# Side-chain requirements of a nanobody interface with a possible ferredoxin

The target was a possible ferredoxin from Prochlorococcus marinus, with the sequence: MTTIRFIREGLDIQCKPGENLRELIIREKLQLYGLKGLLGNCNGAGQCSTCFVSIEGGNKNSLSPLTFVEEEKLKNRPENWRLACQTLIRSSALILTKPQSPPSNLDELKQISEYKKLPR

The starting binder was a 124-residue nanobody (VHH): QVQLQESGGGLVQAGGSLKLSCTASGLTSSIDALGWFRQIARKKREFVASIELDSGDTNYLDSVKGRFIISRDDAKNTLYLQMNSLKPEDTAVYYCAARDKRGVFFRSETLHYWGQGTQVTVSS

Predicted starting complex, target first:
């Protein structure tokens, strides 16, 4: 079993390799979209650039490689950002939803979260 | 689902020791951490100590490090807090708490399983 740790929500979610990250987030009723994305997202087609997440920990191969859509849409964003709709889970990872509005205490939360081991 | 019951509170003089117990029952396979919070009147519950059930790793509030020792009896689903070198500032209601396996943090804002509390009073 693979675990995605959502640092903003403080939840570990069990999933299988190959699952789509957007679909996982929506299935678990987490808030993927900010206001702009709630009003006008593309339902996972990758064209609206509203399903941002950031990779905060895990192996470099925990998620599928960047897609061509992501290379274009994320070129002016930090290197650890992904579009959830374009991302397949391969192994356990630490994910921040809505990285455009990060918690002010993100570094502290990351440190505290390491106290609970994340499965490989 | 999970029920927690504390015992062992009481009155003790400064410098003294006290050992608290907390017994977990019900769906105890659904939890992965146990710990203690304390509450002084009209303040938020303050983290004291926790233990991760899988790894045995412990964490302590800085002001109690070296004085308090958290432990558990693996067979009995019982958590202990040995409190040594007690100070009047340690006076509080002590609560046992548990984290559900889906939870990441051991924080009062996110924890759902709590005991009823046991009073510890440290006199000068």
């Amino acid at each position: 079993m693979t675990t995605i740790r959502f640092i903003r929500e403080g939840l570990d979610i069990q999933c299988k390799p190959g699952e789509n990250l957007r679909e996982l987030i929506i299935r678990e009723k987490l808030q993927l979209y900010g206001l702009k994305g709630l009003l006008g997202n593309c339902n996972g087609a990758g064209q609206c650039s509203t399903c941002f997440v950031s990779i905060e920990g895990g192996n470099k191969n925990s998620l599928s490689p960047l897609t061509f859509v992501e290379e274009e849409k994320l070129k002016n964003r930090p290197e650890n950002w992904r579009l959830a709709c374009q991302t397949l889970i391969r192994s356990s990872a630490l994910i921040l939803t809505k990285p455009q509005s990060p918690p002010s205490n993100l570094d502290e939360l990351k440190q505290i979260s390491e106290y609970k081991k994340l499965p490989r | 689902q999970v029920q927690l019951q504390e015992s062992g509170g009481g009155l003790v003089q400064a410098g003294g020791s006290l050992k608290l117990s907390c017994t977990a029952s019900g769906l105890t396979s659904s939890i992965d951490a146990l710990g203690w919070f304390r509450q002084i009147a009209r303040k938020k519950r303050e983290f004291v100590a926790s233990i991760e059930l899988d790894s045995g790793d412990t964490n302590y509030l800085d002001s109690v490090k070296g004085r308090f020792i958290i432990s558990r009896d693996d067979a009995k689903n019982t958590l202990y807090l040995q409190m040594n070198s007690l100070k009047p500032e340690d006076t509080a209601v002590y609560y046992c708490a548990a984290r559900d396996k889906r939870g990441v943090f051991f924080r009062s804002e996110t924890l759902h399983y709590w005991g009823q509390g046991t009073q510890v009073t440290v006199s000068s």

Residues are numbered sequentially along each chain, without an antibody numbering scheme. All structures and effects on binding were computed rather than measured.

The site combined a stretch of target strand and loop, from Arg5 to Ile13, with the helical residues Glu28, Leu109, Ile112, Ser113 and Tyr115 and the loop residue Lys116. In the starting model, the binder's third complementarity-determining region (CDR3) lay across this surface from Arg99 to Phe105. Binder Asp32 in CDR1 paired with target Lys116, while binder Glu52 and Asn59 in CDR2 rested against target Tyr115. Each variant was made from, and compared with, the best design up to that point, here called the working design.

## The helical flank and CDR3

Relative to the working design, E52F with R107V was predicted to weaken the association greatly. Binder Glu52 had lain against target Tyr115, and binder Arg107 had only grazed target Leu109. Both charged side chains became hydrophobic, and the variant could not be placed on the target with confidence, so neither change could be singled out.

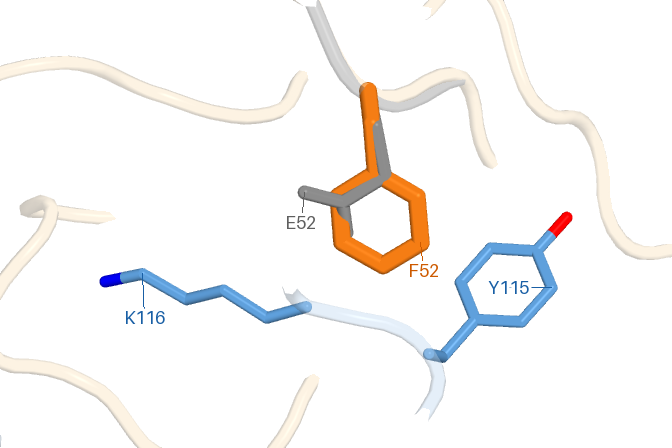
E52F overlaid on the earlier pose, with the old side chain in gray, the new one in orange, and target Tyr115 and Lys116 in blue. Each close-up shows one of several predicted models, with close polar atoms joined by dashes; the text follows the consensus of the predictions, so the two can differ.

After V104S and F105W, modelled binding moved sharply downward. Binder Val104 had packed against target Arg5, Gly10, Leu11 and Ser113, and binder Phe105 against target Ile7, Gly10, Leu109, Ile112 and Ser113. No reliable pose remained. Serine may have been too polar for this largely hydrophobic patch, tryptophan too bulky, or both.

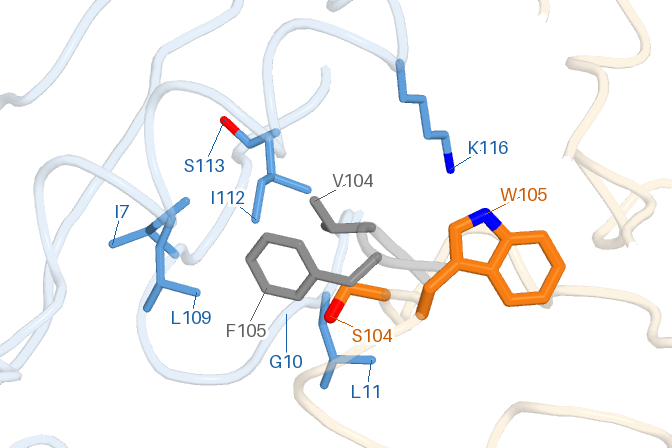
V104S and F105W overlaid on the earlier pose, among target Ile7, Gly10, Leu11, Leu109, Ile112 and Ser113.

K101R left the binder's predicted hold on the target tighter, and it was carried into the working design. Lysine and arginine at this position made the same backbone hydrogen bond to target Lys116. Both the charge and the contact were conserved, so the contacts did not explain the gain.

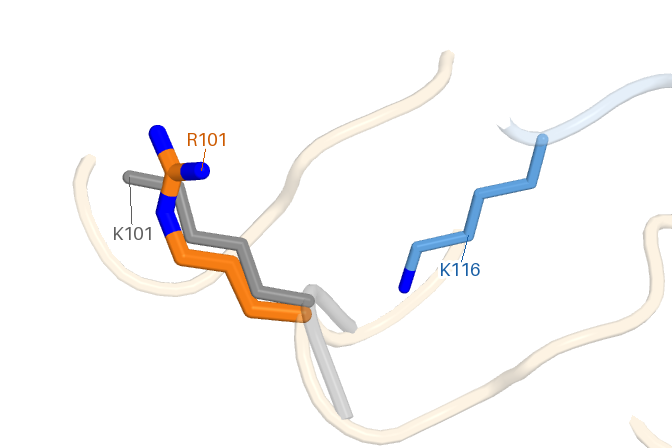
K101R beside target Lys116.

The variant combining R99N and G103R was computed to be a far weaker binder than the working design. Binder Arg99 had packed against target Lys116 despite their like charges, and binder Gly103 had made a backbone hydrogen bond to the same lysine. With no trustworthy pose, this variant alone could not distinguish the shortening of one side chain from the addition of another.

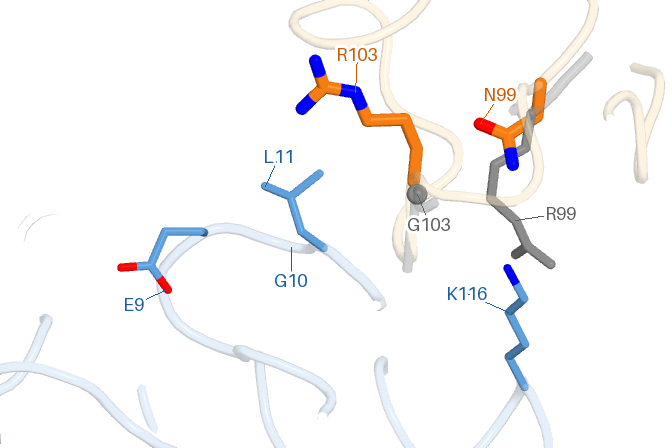
R99N and G103R near target Glu9, Gly10, Leu11 and Lys116.

## CDR1 and CDR2

With D57S, predicted affinity held roughly level, and the change was not adopted. Neither aspartate nor serine at this CDR2 position kept up a contact with the target, which was consistent with the charge there mattering little.

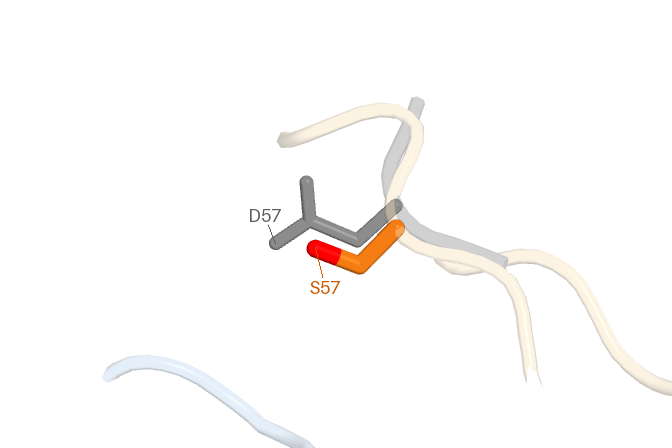
D57S, with no target residue close enough to be drawn.

The variant carrying D32W and N59D seemed, in the model, to bind far less strongly than the working design. It removed the salt bridge from binder Asp32 to target Lys116 and put a charge where binder Asn59 had met target Tyr115. No dependable complex emerged. Loss of the salt bridge was a plausible cause, but it was not tested separately.

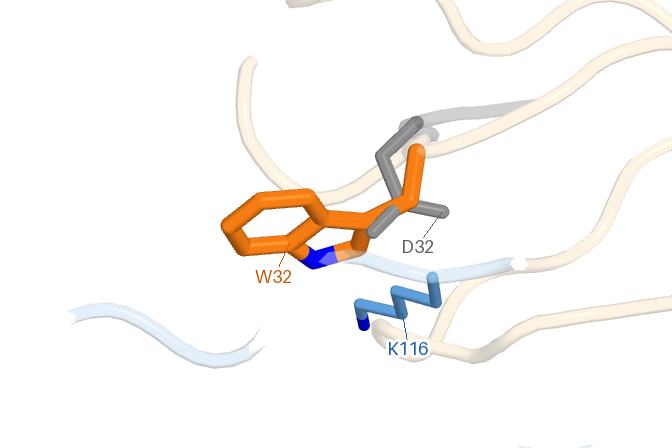
D32W overlaid on the earlier pose, beside target Lys116.

## The strand and the hydrophobic patch

Together, R102Y and V104R greatly weakened the predicted association. Binder Arg102 had formed a salt bridge with target Glu28 and a main-chain hydrogen bond with target Asp12, while binder Val104 had bonded similarly to target Gly10. The variant found no convincing pose. Tyrosine could not supply the charge pairing, and a long, charged arginine probably suited the valine's position poorly, though either change might have sufficed.

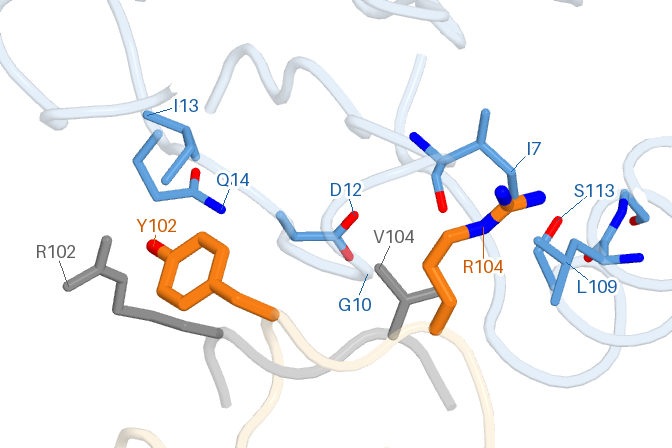
R102Y and V104R overlaid on the earlier pose, near target Ile7, Gly10, Asp12, Ile13 and Ser113.

Per the model, binding after F105Y moved neither clearly up nor down, and the working design kept phenylalanine. The tyrosine still packed against target Gly10, Leu109, Ile112 and Ser113, but met target Ile7 through a hydrogen bond to its backbone in place of packing. The patch apparently accommodated the hydroxyl without rewarding it.

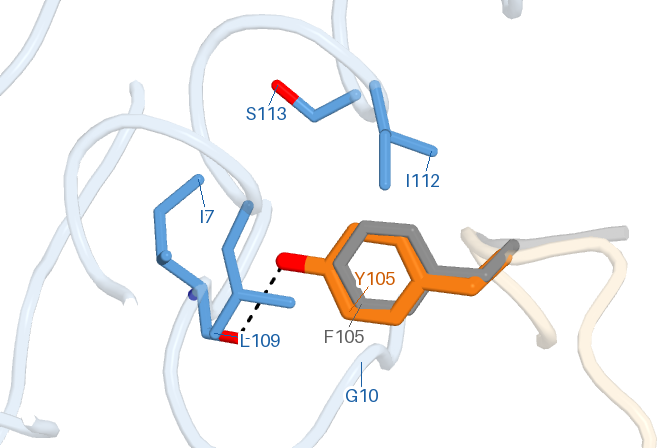
F105Y among target Ile7, Gly10, Leu109, Ile112 and Ser113.

E52D with F105L left the modelled hold much looser. Binder Glu52 by then only brushed target Tyr115 and Lys116, and aspartate made no lasting contact. Binder Leu105 left the hydrophobic patch for target Glu114 and Tyr115. Binder Val104 lost target Ser113 but gained packing with target Asp12 and Tyr115 and a main-chain bond with target Lys116, while binder Asn59 parted from target Tyr115. This rearrangement suggested that the aromatic ring had helped to seat the loop, and that new contacts need not mean a better interface.

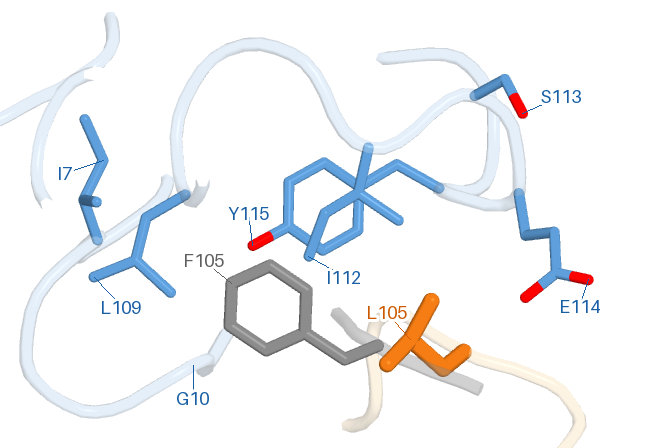
F105L with target Ile7, Gly10, Leu109, Ile112, Ser113, Glu114 and Tyr115.

The G103R variant was about equal to the working design in predicted binding and was set aside. The arginine preserved the backbone hydrogen bond to target Lys116 and added packing against target Leu11. Its tolerance here pointed to R99N, alone or in combination, as the source of the earlier loss with that pair.

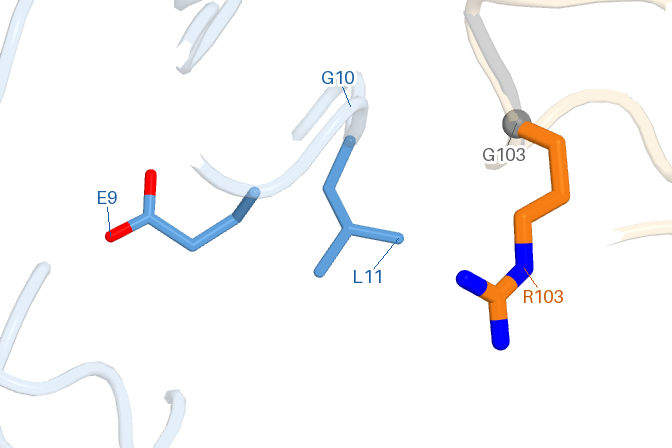
G103R near target Glu9, Gly10 and Leu11.

## Charged positions in the binding loops

As a result of E52R and R102I, expected affinity decreased steeply. The first change reversed a charge near target Tyr115 and Lys116, and the second removed the binder's partner for target Glu28. Repulsion from the lysine and loss of the salt bridge were both possible causes, but the pose was too uncertain to examine.

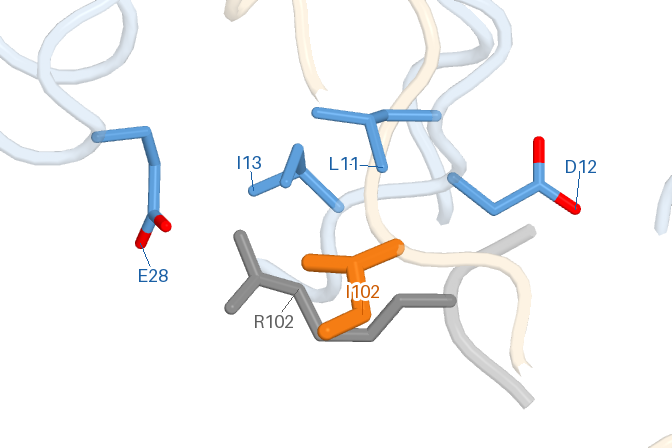
R102I overlaid on the earlier pose, near target Leu11, Asp12, Ile13 and Glu28.

The R101W variant appeared, by computation, to bind far less strongly than the working design. Tryptophan retained the backbone hydrogen bond to target Lys116 and even added packing against target Asp12 and Gln14, so lost contacts could not account for the result. Since lysine and arginine both fared better, the position may have favored a flexible, positive side chain over a bulky ring.

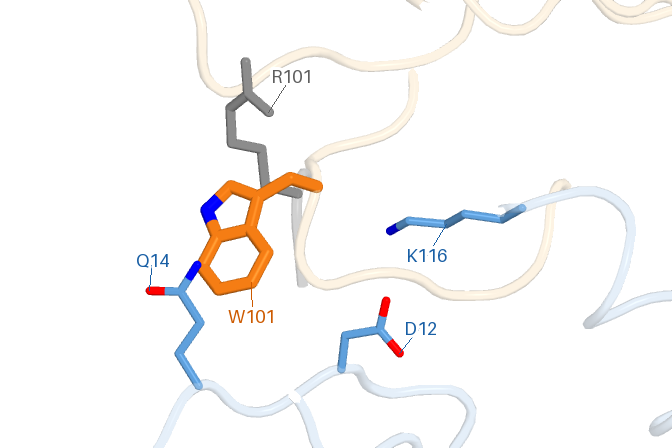
R101W with target Asp12, Gln14 and Lys116.

Relative to the working design, G103R with T110D strengthened the predicted association, and both changes were carried forward. Binder Arg103 again lay against target Leu11 and kept its backbone bond to target Lys116, whereas binder position 110 had no persistent target contact before or after. Because G103R alone had been neutral, the gain seemed to require T110D, by itself or with the arginine. An effect on loop conformation or overall charge was conceivable, but the contacts did not reveal one.

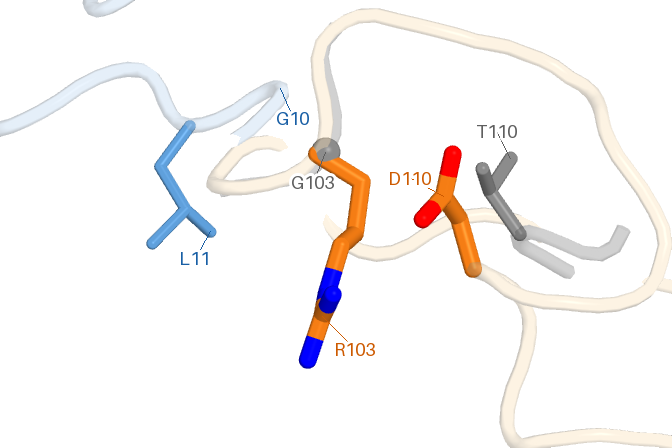
G103R and T110D, shown with target Gly10 and Leu11.

After R99E, computed binding fell far below that of the new working design. Binder Arg99 had sat close to target Lys116, so glutamate might have turned repulsion into attraction, yet the variant could not be reliably positioned. Taken with the earlier variant containing R99N, this suggested that the arginine's packing, or its support of the loop, outweighed the cost of neighboring like charges.

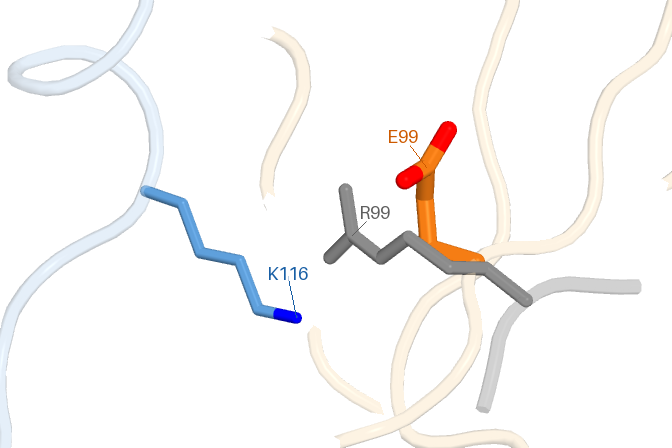
R99E beside target Lys116.

R102D left the predicted hold on the target looser. The main-chain hydrogen bond with target Asp12 survived, but the salt bridge with target Glu28 was lost. A short, negative side chain was presumably a poor match for a surface bearing these acidic residues.

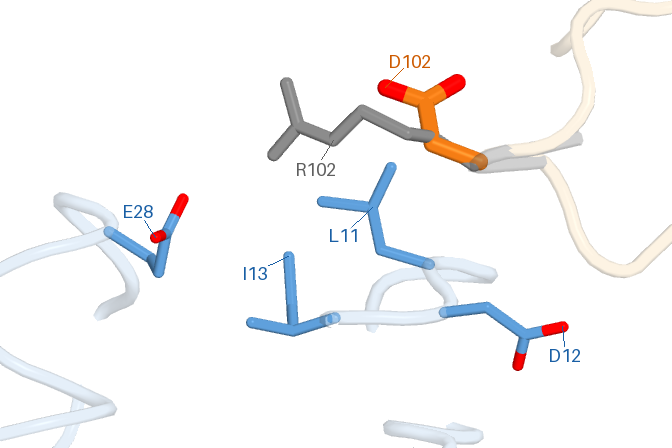
R102D near target Leu11, Asp12, Ile13 and Glu28.

## The CDR3 tip and the CDR2 rim

The variant combining V104P and F105Y was predicted to be a weaker binder than the working design. Binder Pro104 still touched target Arg5, Gly10 and Leu11 and gained Asp12, but lost target Ser113 and the main-chain bond to target Gly10. Binder Tyr105 behaved as before, and binder Arg107 gained packing against target Ile112. As F105Y had been neutral in an earlier background, the likelier cause was proline, which has no backbone amide hydrogen to donate.

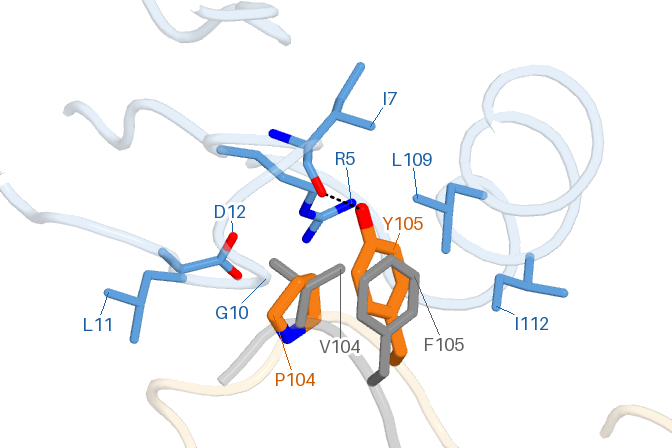
V104P and F105Y among target Arg5, Ile7, Gly10, Leu11, Asp12, Leu109 and Ile112.

With E52D alone, modelled affinity held about steady, and glutamate was retained. Shortening the side chain removed only glancing contacts with target Tyr115 and Lys116. This implicated F105L in the large loss seen when the two were combined, although the working design had since changed.

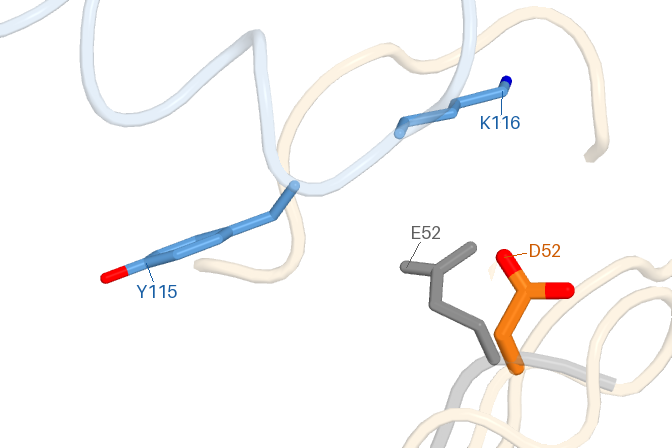
E52D near target Tyr115 and Lys116.

## The resulting interface

The best design overall carried K101R, G103R and T110D, had a confidently modelled interface, and was predicted to bind better than the starting nanobody. Its sequence was: QVQLQESGGGLVQAGGSLKLSCTASGLTSSIDALGWFRQIARKKREFVASIELDSGDTNYLDSVKGRFIISRDDAKNTLYLQMNSLKPEDTAVYYCAARDRRRVFFRSEDLHYWGQGTQVTVSS

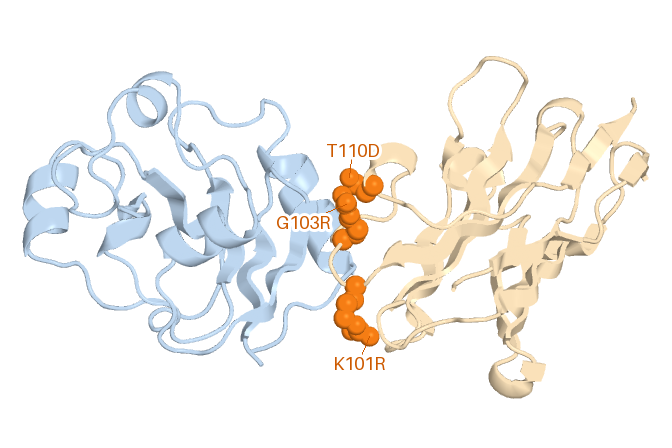
The whole final complex, with the target in pale blue, the binder in pale orange, and the side chains changed by K101R, G103R and T110D as orange spheres.

The predictions favored an interface carried mainly by CDR3. At binder position 104 they favored valine, compact, hydrophobic and able to bond through its backbone to target Gly10. At 105 they favored phenylalanine or tyrosine against target Ile7, Leu109 and Ile112. Arginine was preferred at binder position 102, opposite target Glu28, and at 99 and 101, beside target Lys116, while arginine at 103 accompanied a gain only alongside aspartate at 110. Binder Asp32 and Asn59, facing target Lys116 and Tyr115, seemed best retained, although they were only changed together. Modest changes at binder positions 52 and 57 made little difference.

The predictions argued most directly against acidic residues at binder positions 99 and 102 and tryptophan at 101. On the less certain evidence of paired changes, they also disfavored serine, arginine or proline at 104, leucine or tryptophan at 105, uncharged replacements at 99 or 102, and phenylalanine or arginine at 52.